# Tuning a minibinder against pyridoxamine 5'-phosphate oxidase

The target is pyridoxamine 5'-phosphate oxidase from a Gammaproteobacteria bacterium, possibly just one domain of it.

Target sequence: MTALNQQEKETFLSELHVGVLSVPQDGRGPLTAPIWYCYAPGESLRIMIGRDSRKAGLLEVGTRVSLCAQNEEPPYSYVTAEGPVESVRPGTDEDILELATRYLGEEDGKAYAESMPTGASLTVTIRPETWLAVDYSRR

Starting binder, 72 residues: MKRRRFRRLARRALAFMKDYLDNNDDDDDDDASSRPIRFLYRLFEKRLKTTDDPKYILRIFLGFLQAVADSQ

Modelled complex:
């Protein structure tokens, strides 16, 4: 069995997946939800959340979160990246457009981005520090 | 996935999305949290008729679920 090396984990996460974000809550199980994300190897994760969302109330600089991405067809693999929130800032139209075109393609992504009100979103960056990966194709 | 099985699951997802909107839409007028939800519902319905790409249809549905989570 050959474990994924760091480059392979980063490459997997950079590929198109829907992530599952897990955010700690005081006195409760973590808030866990599907989420669109952007990632490039060596960089921070980037997500967008609604300004008035429950996630927005929980995510501060330093909050440690986990994001898991997986294959949807055999052979299955998954990668989890865990680390602190680095920044929380107002979302830009460019942030929305990049994320929407990644997941919905150019035509539908542009239409989605155009439908979004200005100032409704926050952009959150997360520094990956701890990685877990399983690749069943190597087992 | 078989085409018939995928289409049955997609229609159930569409019904779920419509039911959610029917039960939650009346509270909002120009709510930033409801716009992505409505958009993704309409996109799912449209693309289910115009494409046979299960992965893309699933991405739209998961976007809908994220938008719902962001509204809470």
């Amino acid at each position: 069995m050959t474990a994924l090396n760091q480059q392979e984990k980063e490459t997997f996460l950079s590929e198109l997946h829907v992530g599952v974000l897990s955010v700690p809550q005081d006195g409760r199980g973590p808030l866990t939800a599907p989420i669109w994300y952007c990632y490039a190897p060596g960089e921070s994760l980037r997500i967008m959340i609604g300004r008035d969302s429950r996630k927005a109330g929980l995510l501060e600089v330093g909050t440690r979160v986990s994001l898991c991405a997986q294959n949807e067809e055999p052979p299955y693999s998954y990668v989890t990246a865990e680390g602190p929130v680095e920044s929380v800032r107002p979302g830009t139209d460019e942030d929305i457009l990049e994320l929407a075109t990644r997941y919905l393609g150019e035509e539908d992504g542009k239409a989605y981005a155009e439908s979004m009100p200005t100032g409704a979103s926050l952009t959150v960056t997360i520094r990956p520090e701890t990685w877990l990966a399983v690749d069943y194709s190597r087992r | 996935m078989k085409r018939r099985r995928f289409r049955r699951l997609a229609r159930r997802a569409l019904a779920f999305m419509k039911d959610y909107l029917d039960n939650n839409d009346d509270d909002d007028d120009d709510d930033a949290s409801s716009r992505p939800i409505r958009f993704l519902y309409r996109l799912f319905e449209k693309r289910l008729k115009t494409t046979d790409d299960p992965k893309y249809i699933l991405r739209i549905f998961l976007g809908f679920l994220q938008a719902v989570a962001d509204s809470q």

The site spans helices, strands and loops. The binder's second helix lies along the target's Leu104 to Pro117, while its third runs from Tyr103 and Leu104 across to Ile49 and Lys55.

Every structure and binding effect here is predicted, not measured. Each round makes one or two swaps in the parent, the best binder so far.

## Round 1: P36I and F39Y

What verdict would you give this pair?

Result: Unfavourable; predicted binding goes down.

Ile36 keeps proline's contacts with the target's Tyr112 and Met116. Tyr39 gains a hydrogen bond to the target's Asp108 backbone but loses Ser115. Either swap could be responsible.

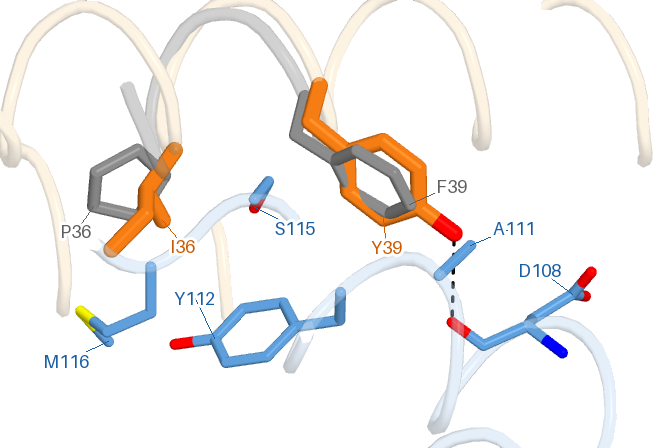
P36I and F39Y near target Asp108, Tyr112 and Met116, with old side chains gray, new ones orange and target residues blue. Each close-up shows one of several predicted models, with close polar atoms joined by dashes; the text counts only contacts that most of the models share.

## Round 2: L43N

True or false: L43N weakens the binder.

Result: True; predicted binding weakens.

Leucine rests against the target's Leu104 and Asp108. Asparagine hydrogen-bonds to Asp108 but leaves Leu104, suggesting that the nonpolar contact is worth more.

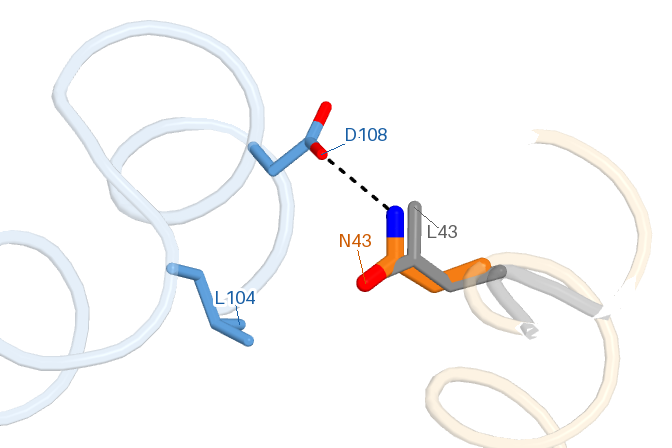
L43N beside target Leu104 and Asp108.

## Round 3: K55Q

How does K55Q affect binding strength?

Result: Predicted strength is essentially unaffected.

Both lysine and glutamine only graze the target's Glu73, so this charge seems dispensable. The parent stays.

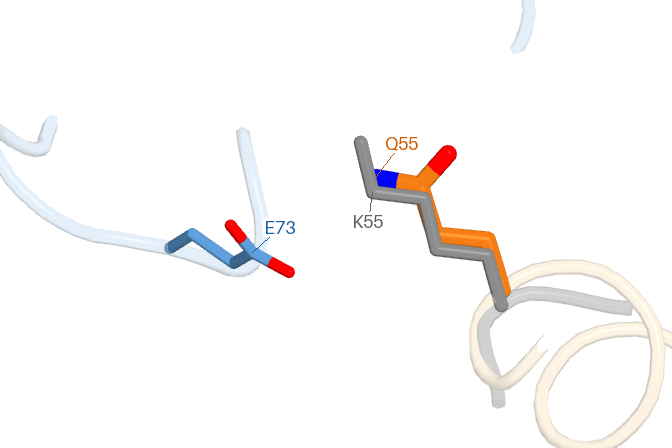
K55Q beside target Glu73.

## Round 4: F39I and L40W

Does this pair improve recognition of the target?

Result: No, predicted recognition worsens sharply.

The original residues both lean on the target's Tyr112, and the variant cannot be placed reliably. Losing a ring at 39 or crowding position 40 might explain it.

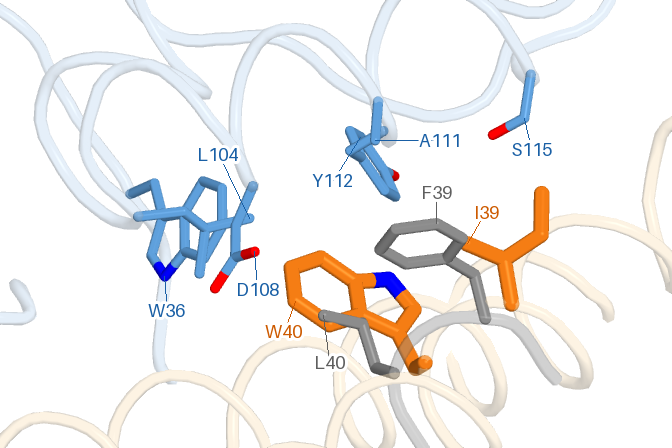
F39I and L40W near target Trp36, Leu104 and Tyr112.

## Round 5: L43Y and D70N

How would you judge this pair?

Result: Very unfavourable; predicted binding drops steeply.

No dependable pose emerges. Tyrosine adds bulk where leucine meets the target's Leu104, and asparagine removes the charge behind Asp70's salt bridge to the target's Lys55. Either could hurt.

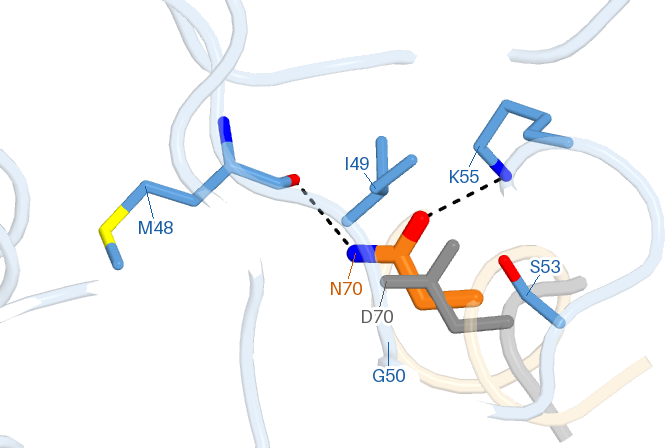
D70N near target Gly50, Ser53 and Lys55.

## Round 6: R35Y and L43N

True or false: these swaps weaken binding.

Result: True; the model expects weaker binding.

Tyr35 keeps arginine's contact with the target's Pro117, while Asn43 again gives up Leu104. Since L43N loses on its own, it may account for the decline.

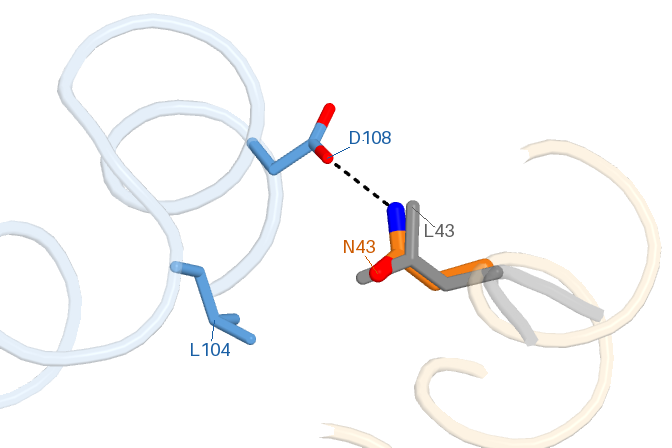
L43N near target Leu104 and Asp108.

## Round 7: R35P and L40F

What happens to binding strength with this pair?

Result: Predicted strength holds about level.

Phe40 keeps the target's Tyr112 and adds Trp36 and Leu104, while Pro35 lets go of Pro117. Gains and losses may cancel, and the parent stays.

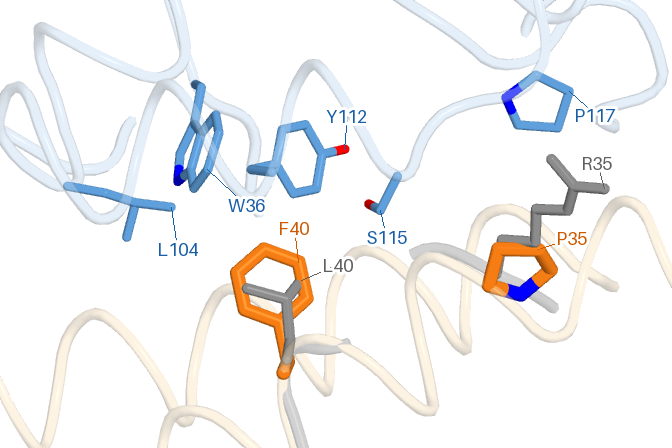
R35P and L40F near target Trp36, Leu104, Tyr112 and Pro117.

## Round 8: L43F and D70N

Do these swaps improve recognition?

Result: No, computed recognition is far worse.

The binder's placement is again uncertain. As in round 5, an aromatic ring at 43 accompanies a neutralised Asp70, so their effects remain entangled.

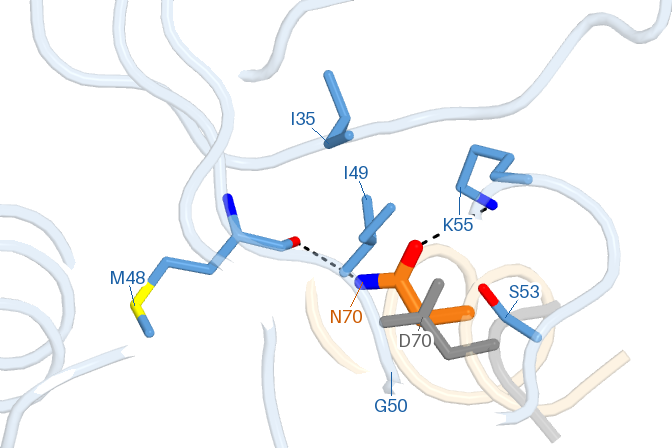
D70N near target Ile49, Gly50 and Lys55.

## Round 9: F39A and Y56F

What is your verdict on this pair?

Result: Unfavourable; modelled binding falls.

Ala39 keeps the target's Tyr112 but cannot reach Ala111 or Ser115. Without a hydroxyl, Phe56 loses the hydrogen bonds to the target's Asp108 and Leu104 backbone. Both losses plausibly matter.

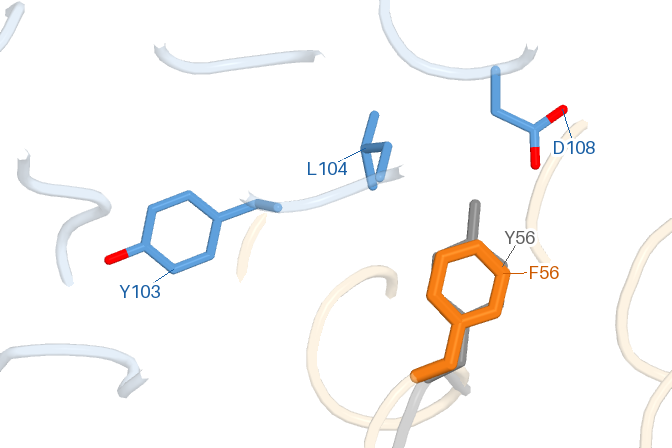
Y56F near target Tyr103, Leu104 and Asp108.

## Round 10: A32E

True or false: A32E weakens the binder.

Result: False; predicted binding strengthens, and this becomes the parent.

Alanine only brushes the target's Pro117, whereas the longer glutamate settles against it. The binder's Pro36 also reaches Pro117, and its Arg35 hydrogen-bonds to the target's Ser115 backbone. The gain probably reflects a snugger fit, since Glu32 forms no salt bridge.

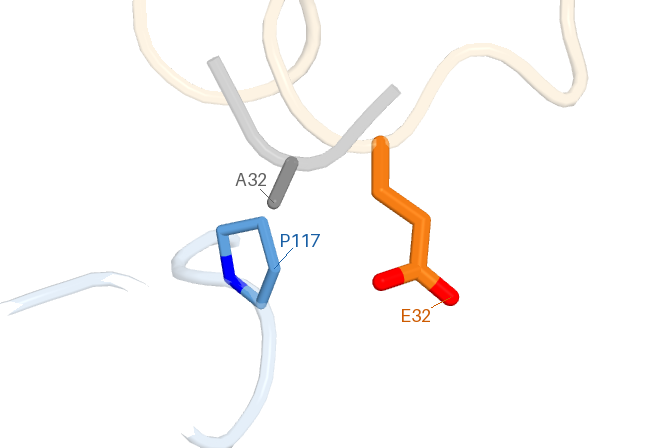
A32E beside target Pro117, with the old binder laid onto the new pose.

## Round 11: P36V

What impact does P36V have on binding strength?

Result: Predicted strength decreases.

Valine keeps the target's Tyr112 and Met116 but loses Pro117. The binder's Glu32 shifts to the target's Ala120 and Ser121, and Arg35 loses its hydrogen bond. Proline's compact ring may help seat this end of the helix.

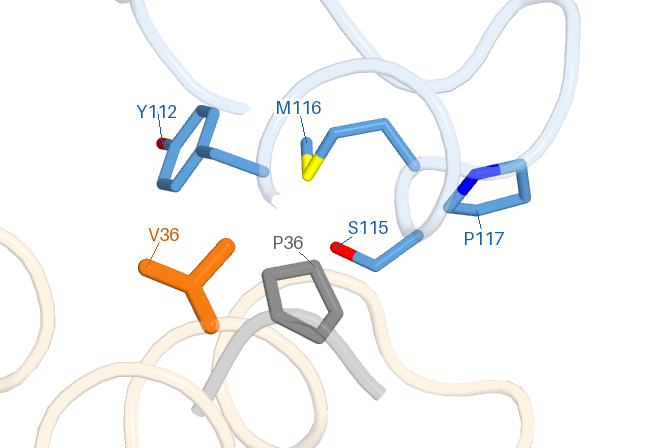
P36V near target Tyr112, Met116 and Pro117.

## Round 12: R35S and R47H

Does this pair improve recognition?

Result: No, predicted recognition deteriorates greatly.

Ser35 loses the hydrogen bond to the target's Ser115 backbone. His47 trades a salt bridge with the target's Asp108 for a hydrogen bond. Shortening either arginine could be costly.

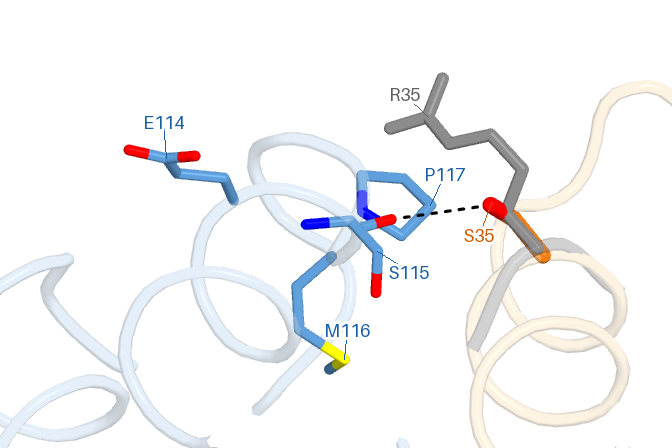
R35S near target Ser115, Met116 and Pro117.

## Round 13: L40R

What verdict would you give L40R?

Result: Strongly unfavourable; predicted binding plunges.

Leucine sits against the target's Tyr112, near Trp36 and Leu104. Arginine yields no trustworthy pose, probably because its long, charged side chain suits these nonpolar surroundings poorly.

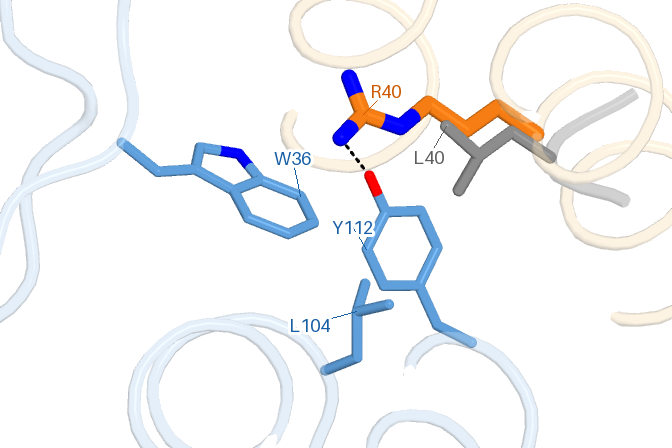
L40R near target Trp36, Leu104 and Tyr112.

## Round 14: A69N

True or false: A69N weakens binding.

Result: False; computed binding hardly shifts.

Asparagine hydrogen-bonds to the target's Lys55, which alanine only skims, but the binder's Asp70 loses the target's Ser53. The exchange appears even, and the parent stays.

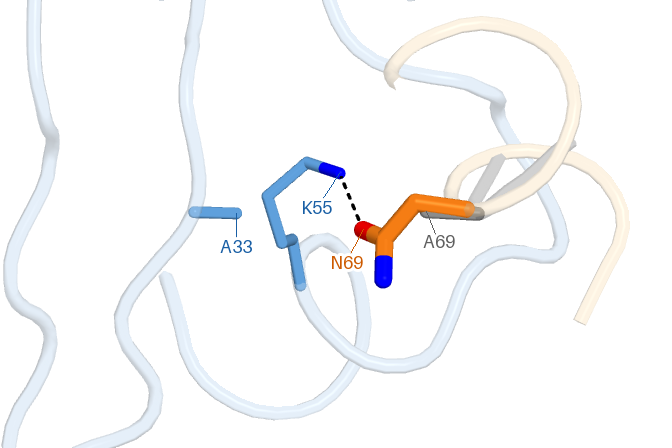
A69N near target Ala33 and Lys55.

## Round 15: L58G and I60M

How does binding strength respond to this pair?

Result: Predicted strength declines.

Gly58 gives up a faint contact with the target's Glu72. Met60 engages the target's Leu104, but the binder's Leu43 loses it. That exchange may cost something, as may glycine's tendency to loosen helices.

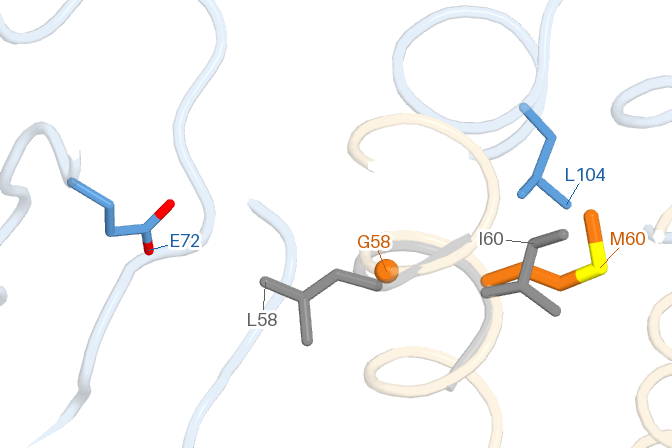
L58G and I60M near target Glu72 and Leu104.

## Round 16: L40E and Q72E

Do these swaps confer better recognition?

Result: No, modelled recognition worsens.

Glu40 retains only a glancing contact with the target's Tyr112, while the binder's Glu72 gains a backbone hydrogen bond to the target's Arg54. Given round 13, charge at 40 is the likelier problem.

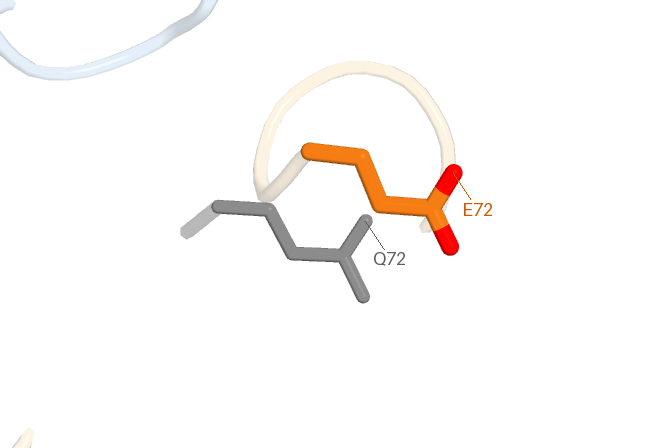
Q72E, with no target residue close enough to draw.

## Round 17: F39D and A69E

How would you rate this pair?

Result: Unfavourable; predicted binding goes down.

Asp39 hydrogen-bonds to the target's Ser115 but loses Ala111. Glu69 forms a salt bridge with the target's Lys55. Losing the aromatic ring may outweigh that new pairing.

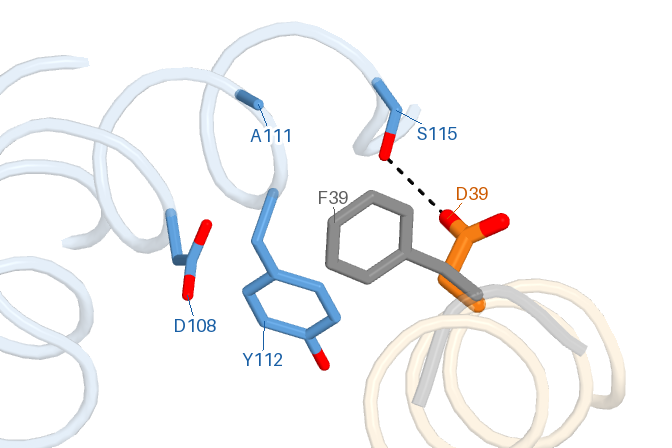
F39D near target Ala111, Tyr112 and Ser115.

## Round 18: F39Y and R47Q

True or false: this pair weakens binding.

Result: True; binding is predicted to weaken.

Tyr39 hydrogen-bonds to the target's Asp108 but again leaves Ser115, and neutral Gln47 forfeits the salt bridge to Asp108. The new hydrogen bonding apparently fails to compensate.

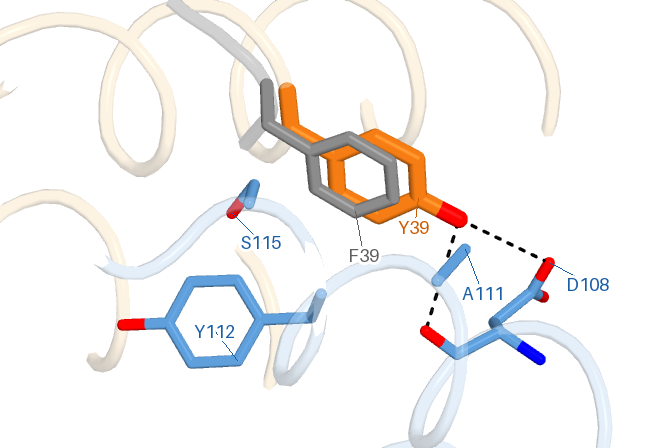
F39Y near target Asp108, Tyr112 and Ser115.

## Round 19: L62A and A69E

What impact does this pair have on binding strength?

Result: Predicted strength increases, and both swaps are kept.

Ala62 keeps the target's Val18 but releases Pro34, which the binder's Leu65 takes up. The binder's Arg59 backbone gains a hydrogen bond to the target's Trp36, and Glu69 forms a salt bridge with the target's Lys55. A closer-lying helix, the charge pair or both could explain the gain.

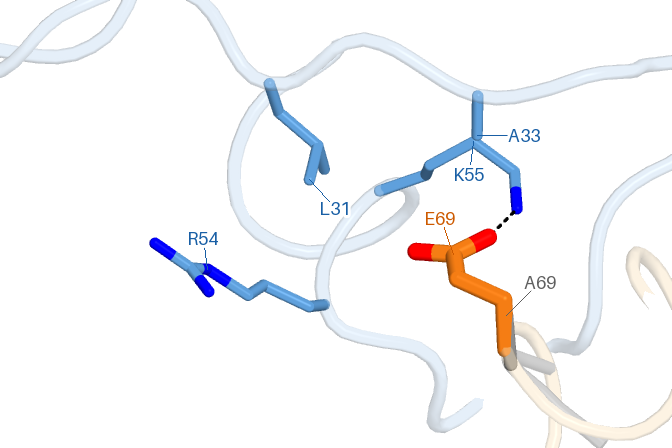
A69E near target Ala33, Arg54 and Lys55.

## What this target wants

The best design carries A32E, L62A and A69E. It is predicted to bind better than the start, with a confidently modelled interface.

Final sequence: MKRRRFRRLARRALAFMKDYLDNNDDDDDDDESSRPIRFLYRLFEKRLKTTDDPKYILRIFAGFLQAVEDSQ

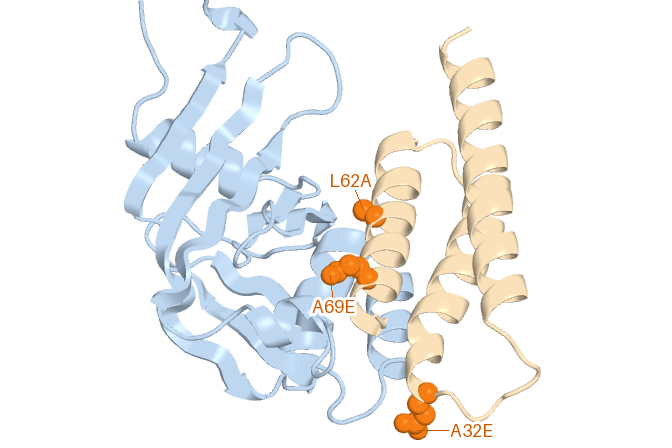
The final complex, with the target pale blue, the binder pale orange and the changed side chains as orange spheres.

On the binder's second helix, the predictions favor Glu32 and Pro36 against the target's Pro117, and nonpolar Phe39, Leu40 and Leu43 along its Tyr112 and Leu104 surface. Phenylalanine may also fit at 40. They favor keeping Arg47 and Tyr56 as partners for the target's Asp108, though the evidence for these, and for Phe39, comes from paired swaps.

On the third helix, they favor acidic Glu69 and Asp70 facing the target's Lys55, with a small residue at 62, though none of these is tested alone. The binder's Arg59 and Gln66, never varied, hydrogen-bond to the target's backbone.

The predictions argue against charge at 40, asparagine at 43, valine at 36, and an aromatic at 43 combined with a neutral 70. Above all, they discourage giving up a snug nonpolar contact just to gain a hydrogen bond.